Client: The target is a DUF1311 domain-containing protein from Alcaligenaceae.

Target sequence: MKNFYVLLVLPALLSPKLSHAQMYSGEYQQCNQAISTIDIIECVGKLTKKWDTRLNQAYKDLMERSNDAQKASLKTSQRLWIQYRDANCGFYADADGTISRIQASECLRHMTMQRSCEMEAANRGEGGPEPGCE

Starting minibinder: SAKEDAEAFKELLREVLSDPKKKKAFEYLKKNDPDFVEIDATLSKYAKKMLSGELNDPQARSFFQVLMQQFKNKIEHAVKELAKQ

Folding the sequences together gives this model.
């Protein structure tokens, strides 16, 4: 009867990452308890800075283990990604009103988080998945 | 569903306007808090489109919930502040 429970294990290996799939979910909710729009934006900015620090570390680690061709590709991709992020989130920042700045701030946090998790996964270092990237 | 989200806002607004303390806070915020005015207007606009089926995008629904929570927080905070007067 060994083959029966081997089939039951297979679906678990295909589970998607859902913890950071959408804007406004997860750790963002800590910031949505603030009263003023400015306080929300400042809170989200601190989370973004945390992810920026993780991204920079993941970039350094990946660069260090990469060959020359991979280093060139990584530099180019990261430069293009920064430009894309700023343009994509700038769409929200260019809207009239103050609540659009919440959208712009969360856009930056979400994209920086996703890029950090992407680069950490490419590193495949010791240990399991990093916090917030499950 | 988007319709359920929009109905939740209509229920919240009805609750706020039927409670004397919350109604006073709502009127105060509409006069004195430009961010609340923008939140209220945006919730109303989104709710209409969600009820008609024009707006069902998951990200728009998530942002609607963000603004719903901010609406609640500002009302509750204003109720507390006005009670000190």
């Amino acid at each position: 009867m060994k083959n029966f429970y081997v089939l039951l294990v297979l679906p678990a290996l295909l589970s998607p990452k859902l913890s950071h799939a959408q804007m406004y979910s997860g750790e963002y909710q800590q910031c949505n308890q603030a009263i003023s729009t400015i306080d929300i934006i400042e809170c989200v900015g601190k989370l973004t800075k945390k992810w920026d620090t993780r991204l920079n570390q993941a970039y350094k680690d990946l660069m260090e283990r990469s060959n020359d061709a991979q280093k060139a590709s990584l530099k180019t991709s990261q430069r293009l990604w920064i430009q894309y992020r700023d343009a994509n989130c700038g769409f929200y920042a260019d809207a009239d009103g103050t609540i659009s700045r919440i959208q712009a701030s969360e856009c930056l946090r979400h994209m920086t988080m996703q890029r950090s998790c992407e680069m950490e996964a490419a590193n495949r270092g010791e240990g399991g998945p990093e916090p917030g990237c499950e | 569903s988007a319709k359920e989200d929009a109905e939740a806002f209509k229920e919240l607004l009805r609750e706020v306007l039927s409670d004397p303390k919350k109604k006073k806070a709502f009127e105060y915020l509409k006069k004195n808090d430009p961010d609340f005015v923008e939140i209220d207007a945006t919730l109303s606009k989104y709710a209409k489109k969600m009820l008609s089926g024009e707006l069902n995008d998951p990200q728009a629904r998530s942002f609607f919930q963000v603004l719903m929570q901010q609406f609640k927080n500002k009302i509750e905070h204003a109720v507390k502040e006005l009670a000190k007067q």

Consultant: All structures and binding outcomes here are computed, not measured.

Client: Could p.Gln59Trp/p.Val66Phe give the binder a tighter hold?

Consultant: No, the predicted hold is far looser. On binder helix 4, Gln59 hydrogen-bonds to target Tyr92, and Val66 nestles against target Tyr24, Tyr28 and Asn32. The mutant has no reliable placement; either large ring might crowd the interface.

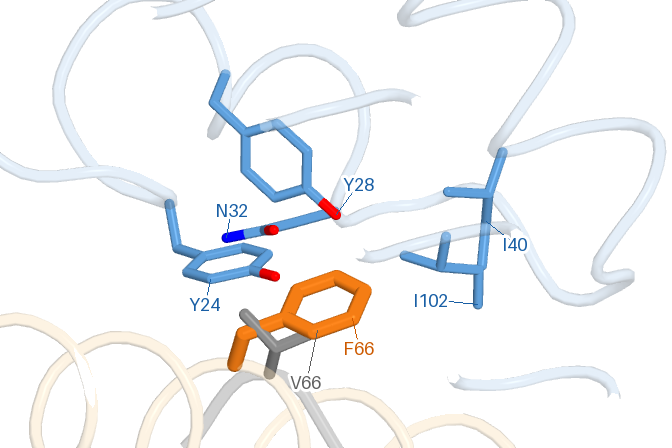
Binder p.Val66Phe near target Tyr24, Tyr28 and Asn32, with the old side chain gray, the new orange and the target blue. Each close-up shows one of several predicted models, with close polar atoms joined by dashes; the discussion ignores those that don't recur across predictions.

Client: Does p.Gln59Met/p.Gln70Glu leave affinity intact?

Consultant: No, predicted affinity drops sharply. Gln70, also on helix 4, normally hydrogen-bonds to target Asn32 and the Ala34 backbone. No convincing complex emerges, and the two changes cannot be separated here.

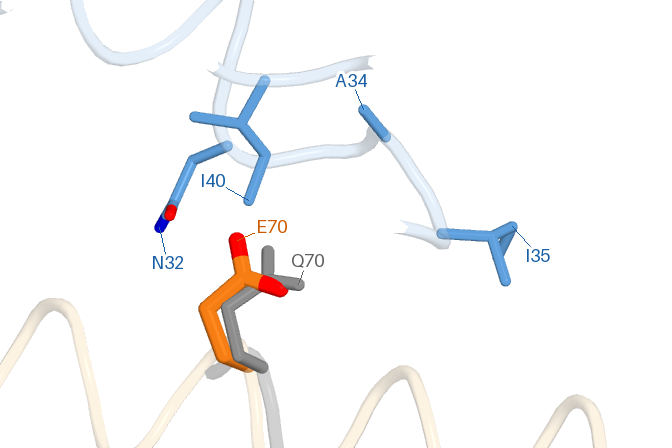
Binder p.Gln70Glu beside target Asn32, Ala34 and Ile40.

Client: Does the binder attach better with p.Gln70Glu alone?

Consultant: No, it is predicted to attach far less well. Glu70 still touches target Ile40 but loses both hydrogen bonds. Glutamate lacks glutamine's donor group, and its charge probably suits this spot poorly.

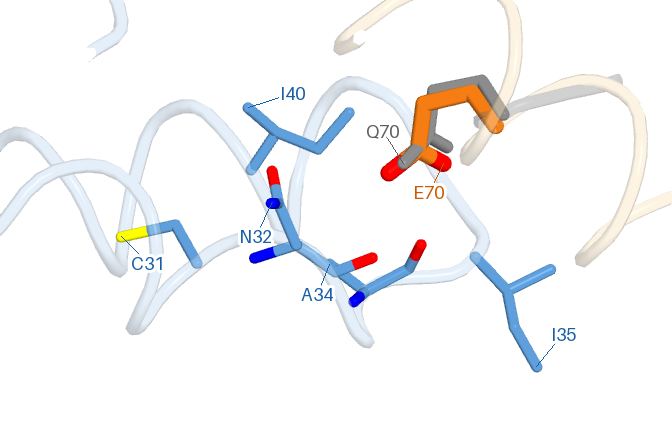
Binder p.Gln70Glu near target Cys31, Asn32 and Ala34.

Client: Could p.Asp35Tyr/p.Val66Thr tighten the hold?

Consultant: Yes, the modelled hold is tighter. On binder helix 3, Asp35's hydrogen bonds to target Thr37 and Thr98 give way to a ring resting on Thr37, Ile99 and Ile102. Thr66 keeps most of valine's contacts. Covering greasy isoleucines may help, though neither change is isolated. Both enter the running best.

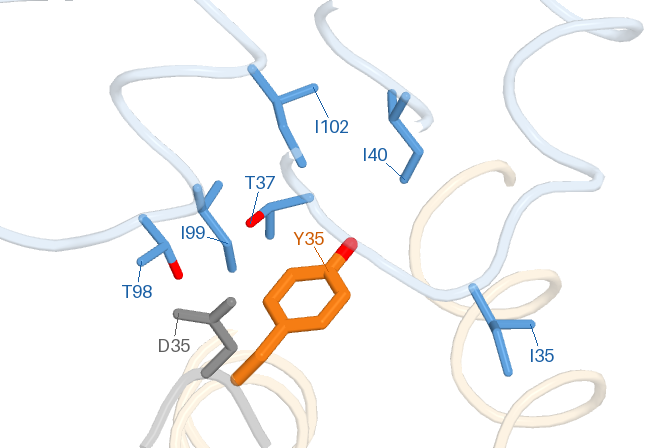
Binder p.Asp35Tyr with target Thr37, Ile99 and Ile102.

Client: Does affinity survive p.Thr66Tyr/p.Gln69Leu?

Consultant: No, computed affinity falls steeply. Tyr66 adds contact with target Ile102 and a hydrogen bond to Tyr28, while Leu69, a helical turn along, leans on target Asn32. But binder Gln70 loses its hydrogen bonds to Asn32, perhaps displaced by the added bulk.

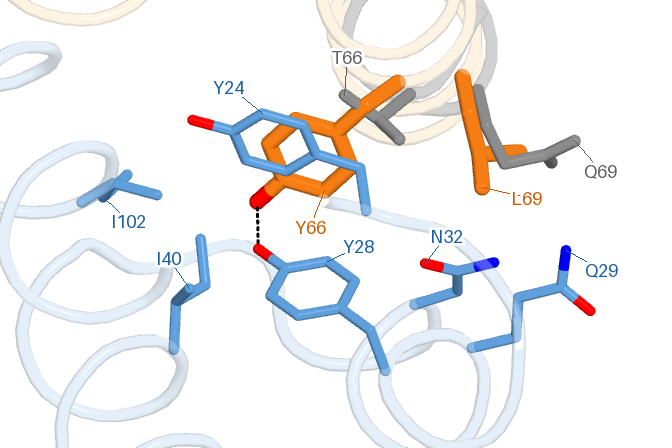
Binder p.Thr66Tyr/p.Gln69Leu near target Tyr28, Asn32 and Ile102.

Client: Is attachment better after p.Thr66Leu?

Consultant: Yes, predicted attachment is far better. Threonine lies against target Tyr24 and Tyr28. With leucine the binder shifts, and this side chain reaches target Tyr28, Ile40, Val44, Ile102 and Glu106. Filling that largely hydrophobic pocket apparently outweighs binder Glu38's lost hydrogen bonds to target Thr98. This becomes the running best.

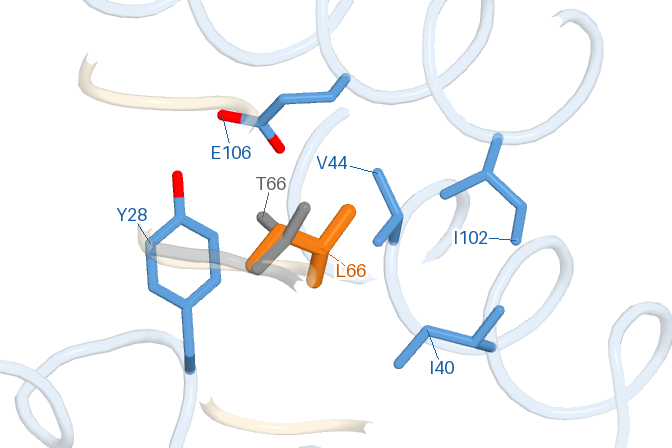
Binder p.Thr66Leu among target Tyr28, Ile40, Val44 and Ile102, with the old binder laid onto the new pose.

Client: Could p.Tyr46Asp/p.Gln70Arg strengthen the grip?

Consultant: No, the expected grip is much weaker. Tyr46, on binder helix 3, hydrogen-bonds to target Gln103, while Gln70 meets target Ala34 and Ile40. The mutant finds no dependable position. Either new charge might be costly to bury.

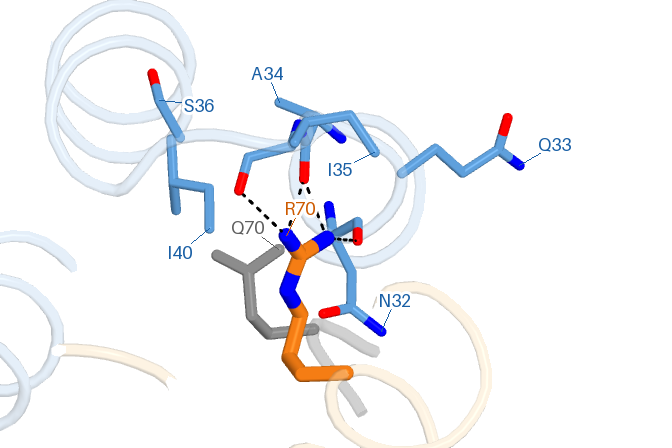
Binder p.Gln70Arg near target Ala34, Ile35 and Ile40.

Client: Is affinity preserved with p.Glu11Asp/p.Ser62Phe?

Consultant: No, predicted affinity drops heavily. Position 11, on binder helix 1, hardly reaches the target either way. On helix 4, Ser62 hydrogen-bonds to target Glu106, whereas Phe62 spreads over Glu27, Tyr28, Glu106 and Arg109 without that bond. This charged patch probably prefers a small polar partner.

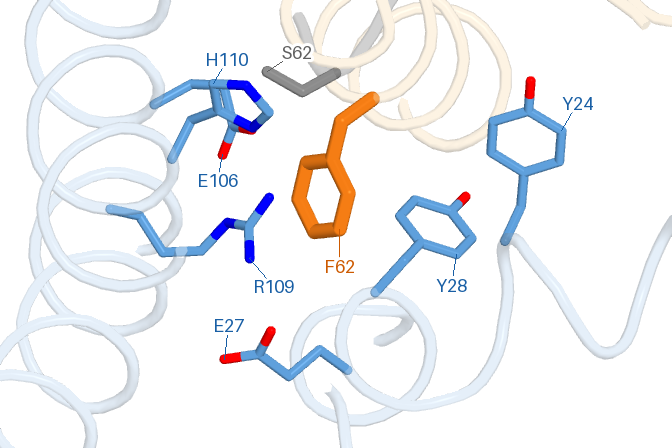
Binder p.Ser62Phe with target Glu27, Tyr28, Glu106 and Arg109.

Client: Does the binder attach better after p.Gln59Met/p.Gln70Phe?

Consultant: Yes, the model has it attaching better. Met59 keeps glutamine's contacts with target Cys107 and His110 and adds Met111. Phe70 gives up the Ala34 hydrogen bond but covers target Ala34, Ile35, Ser36, Ile40 and Ile102. Broader nonpolar contact plausibly explains the pair's gain, and both join the running best.

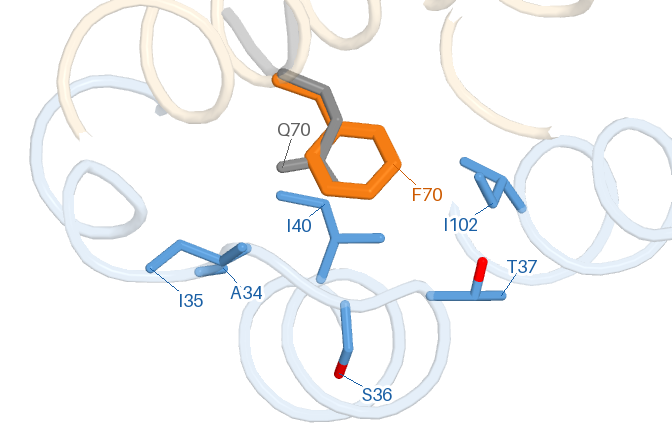
Binder p.Gln70Phe against target Ala34, Ile35, Ile40 and Ile102.

Client: Could p.Phe63Glu/p.Phe70Leu make the hold tighter?

Consultant: No, the computed hold is far looser. Phe63, on helix 4, lies across target Ile99, Ile102, Gln103 and Glu106. Glutamate there risks repulsion from Glu106, and Leu70 offers less surface than a ring. These are guesses, since the mutant's placement is uncertain.

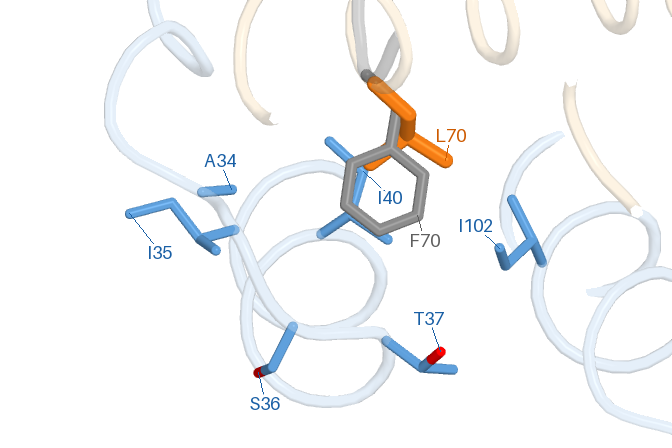
Binder p.Phe70Leu near target Ile35, Ile40 and Ile102, with the mutant laid onto the earlier pose.

Client: Does p.Tyr46His/p.Asn73Met leave affinity intact?

Consultant: No, modelled affinity drops. Tyr46 now only grazes target Gln103, and histidine makes no lasting contact. Asn73, on helix 4, hydrogen-bonds to the target backbone at Cys31 and Ala34; methionine merely touches Asn32. Losing those bonds is the likelier cause.

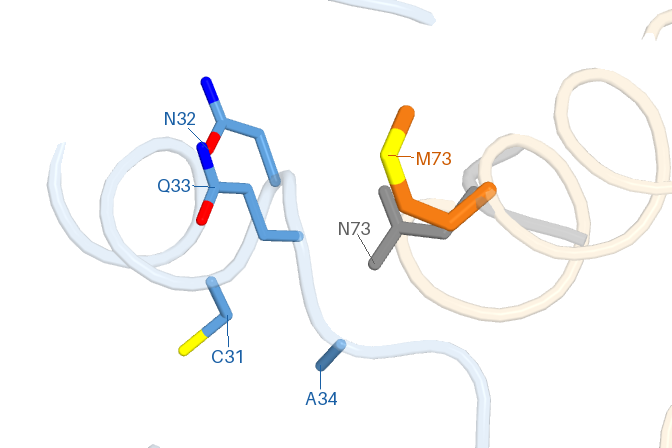
Binder p.Asn73Met beside target Cys31, Asn32 and Ala34.

Client: Does p.Pro58Asp/p.Gln65Thr improve attachment?

Consultant: No, predicted attachment is much poorer, with no trustworthy complex. On helix 4, Pro58 brushes target His110 and Gln65 rests on target Tyr28. Threonine is shorter and less suited to helices, but these modest contacts don't explain so large a loss.

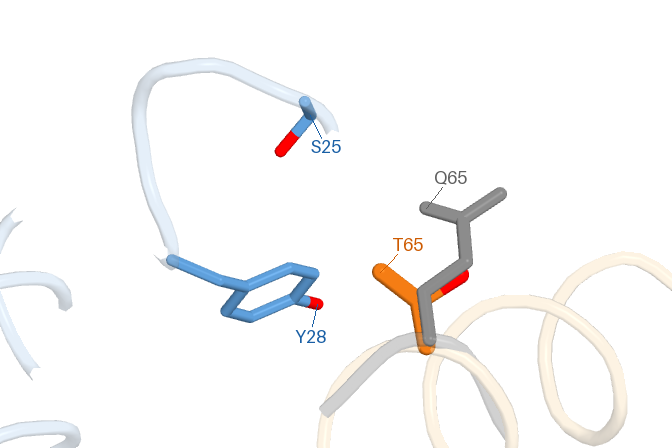
Binder p.Gln65Thr near target Ser25 and Tyr28, with the mutant laid onto the earlier pose.

Client: Could p.Leu12Gln/p.Phe70Tyr give a firmer hold?

Consultant: No, the expected hold is far weaker, and no clear binding position emerges. Leu12, on helix 1, scarcely meets target Tyr24, though it may support the binder's fold. Tyr70 adds a hydroxyl where phenylalanine meets the target's isoleucines. Either could be responsible.

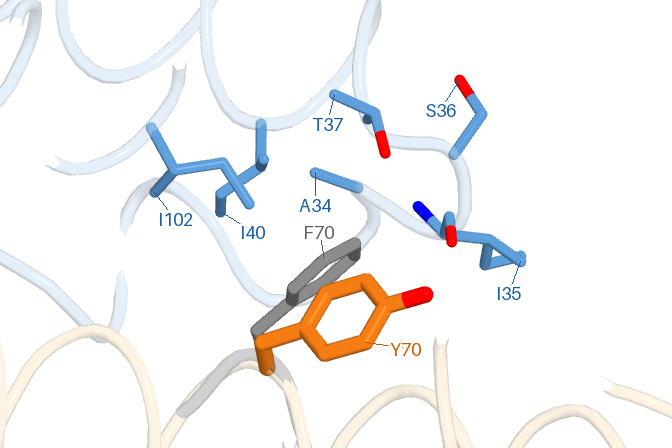
Binder p.Phe70Tyr near target Ile35, Ile40 and Ile102, with the mutant laid onto the earlier pose.

Client: Does affinity hold up with p.Glu38Gln?

Consultant: No, predicted affinity falls sharply. Glu38, on helix 3, sits against target Ile99. With glutamine the binder shifts and this position loses steady contact. The charge may matter, but the contacts don't show why.

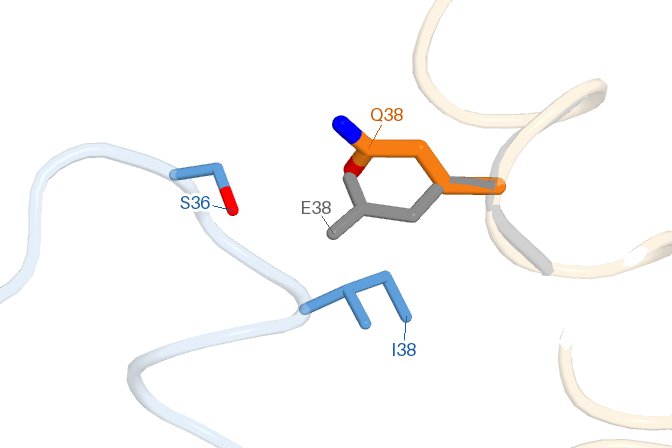
Binder p.Glu38Gln with target Ser36 and Ile38, the old binder laid onto the new pose.

Client: Does the binder attach better with p.Lys72Leu?

Consultant: No, it is predicted to attach about as before. Lys72, on helix 4, lies along target Tyr24, whereas leucine only skims Ser19 and Gln22. The contact seems dispensable, but the running best keeps lysine.

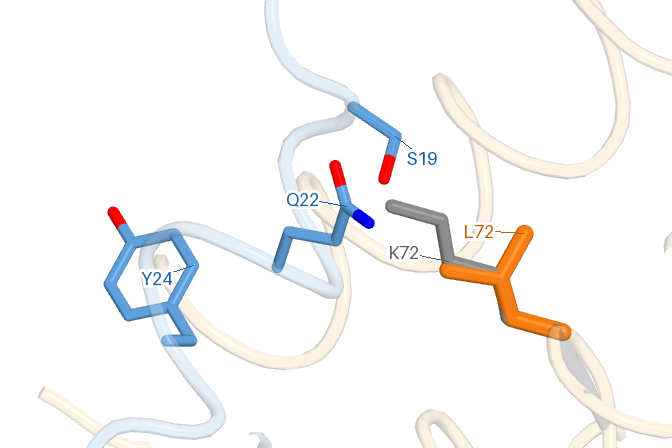
Binder p.Lys72Leu near target Ser19, Gln22 and Tyr24.

Client: Could p.Phe63Gly tighten the hold?

Consultant: No, the modelled hold is looser. Glycine abandons the ring's contacts with target Ile99, Ile102 and Gln103 and barely reaches Glu106. It probably leaves a gap and may also loosen the helix.

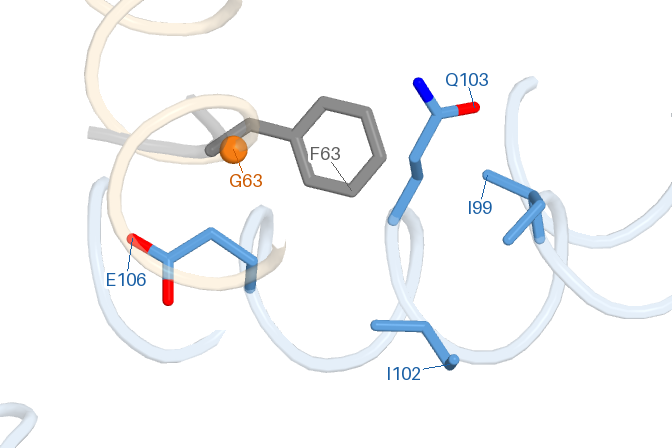
Binder p.Phe63Gly opposite target Ile99, Ile102, Gln103 and Glu106.

Client: Which design is best overall?

Consultant: The one carrying p.Asp35Tyr/p.Gln59Met/p.Val66Leu/p.Gln70Phe. It is predicted to bind far better than the start, with a confidently modelled interface.

Final sequence: SAKEDAEAFKELLREVLSDPKKKKAFEYLKKNDPYFVEIDATLSKYAKKMLSGELNDPMARSFFQLLMQFFKNKIEHAVKELAKQ

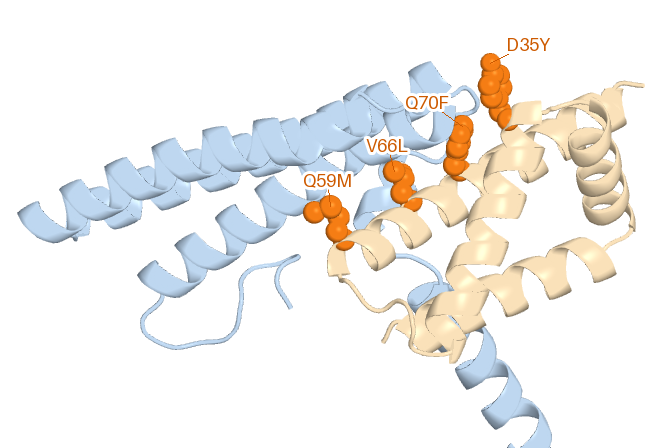
The final complex, target pale blue and binder pale orange, with side chains that differ from the start as orange spheres.

Client: What does this target want from a binder?

Consultant: The predictions favor a hydrophobic stripe along binder helix 4: Leu66 in the pocket by target Tyr28, Ile40 and Val44, and Phe63 over target Ile99 and Ile102. Phe70 by target Ile35 and Ile40 and Met59 by target Met111 extend it, though they help as a pair and are not individually proven.

Around that stripe, they favor small polar partners: Ser62 for target Glu106 and His110, and Asn73 for the target loop's backbone. On helix 3, they favor keeping Glu38, with Tyr35 beside target Thr98.

They disfavor glutamate at binder position 70, glutamine at 38 and glycine at 63. Rings at 62 or 66, glutamate at 63, and arginine, leucine or tyrosine at 70 also look risky, although each appears only alongside another change.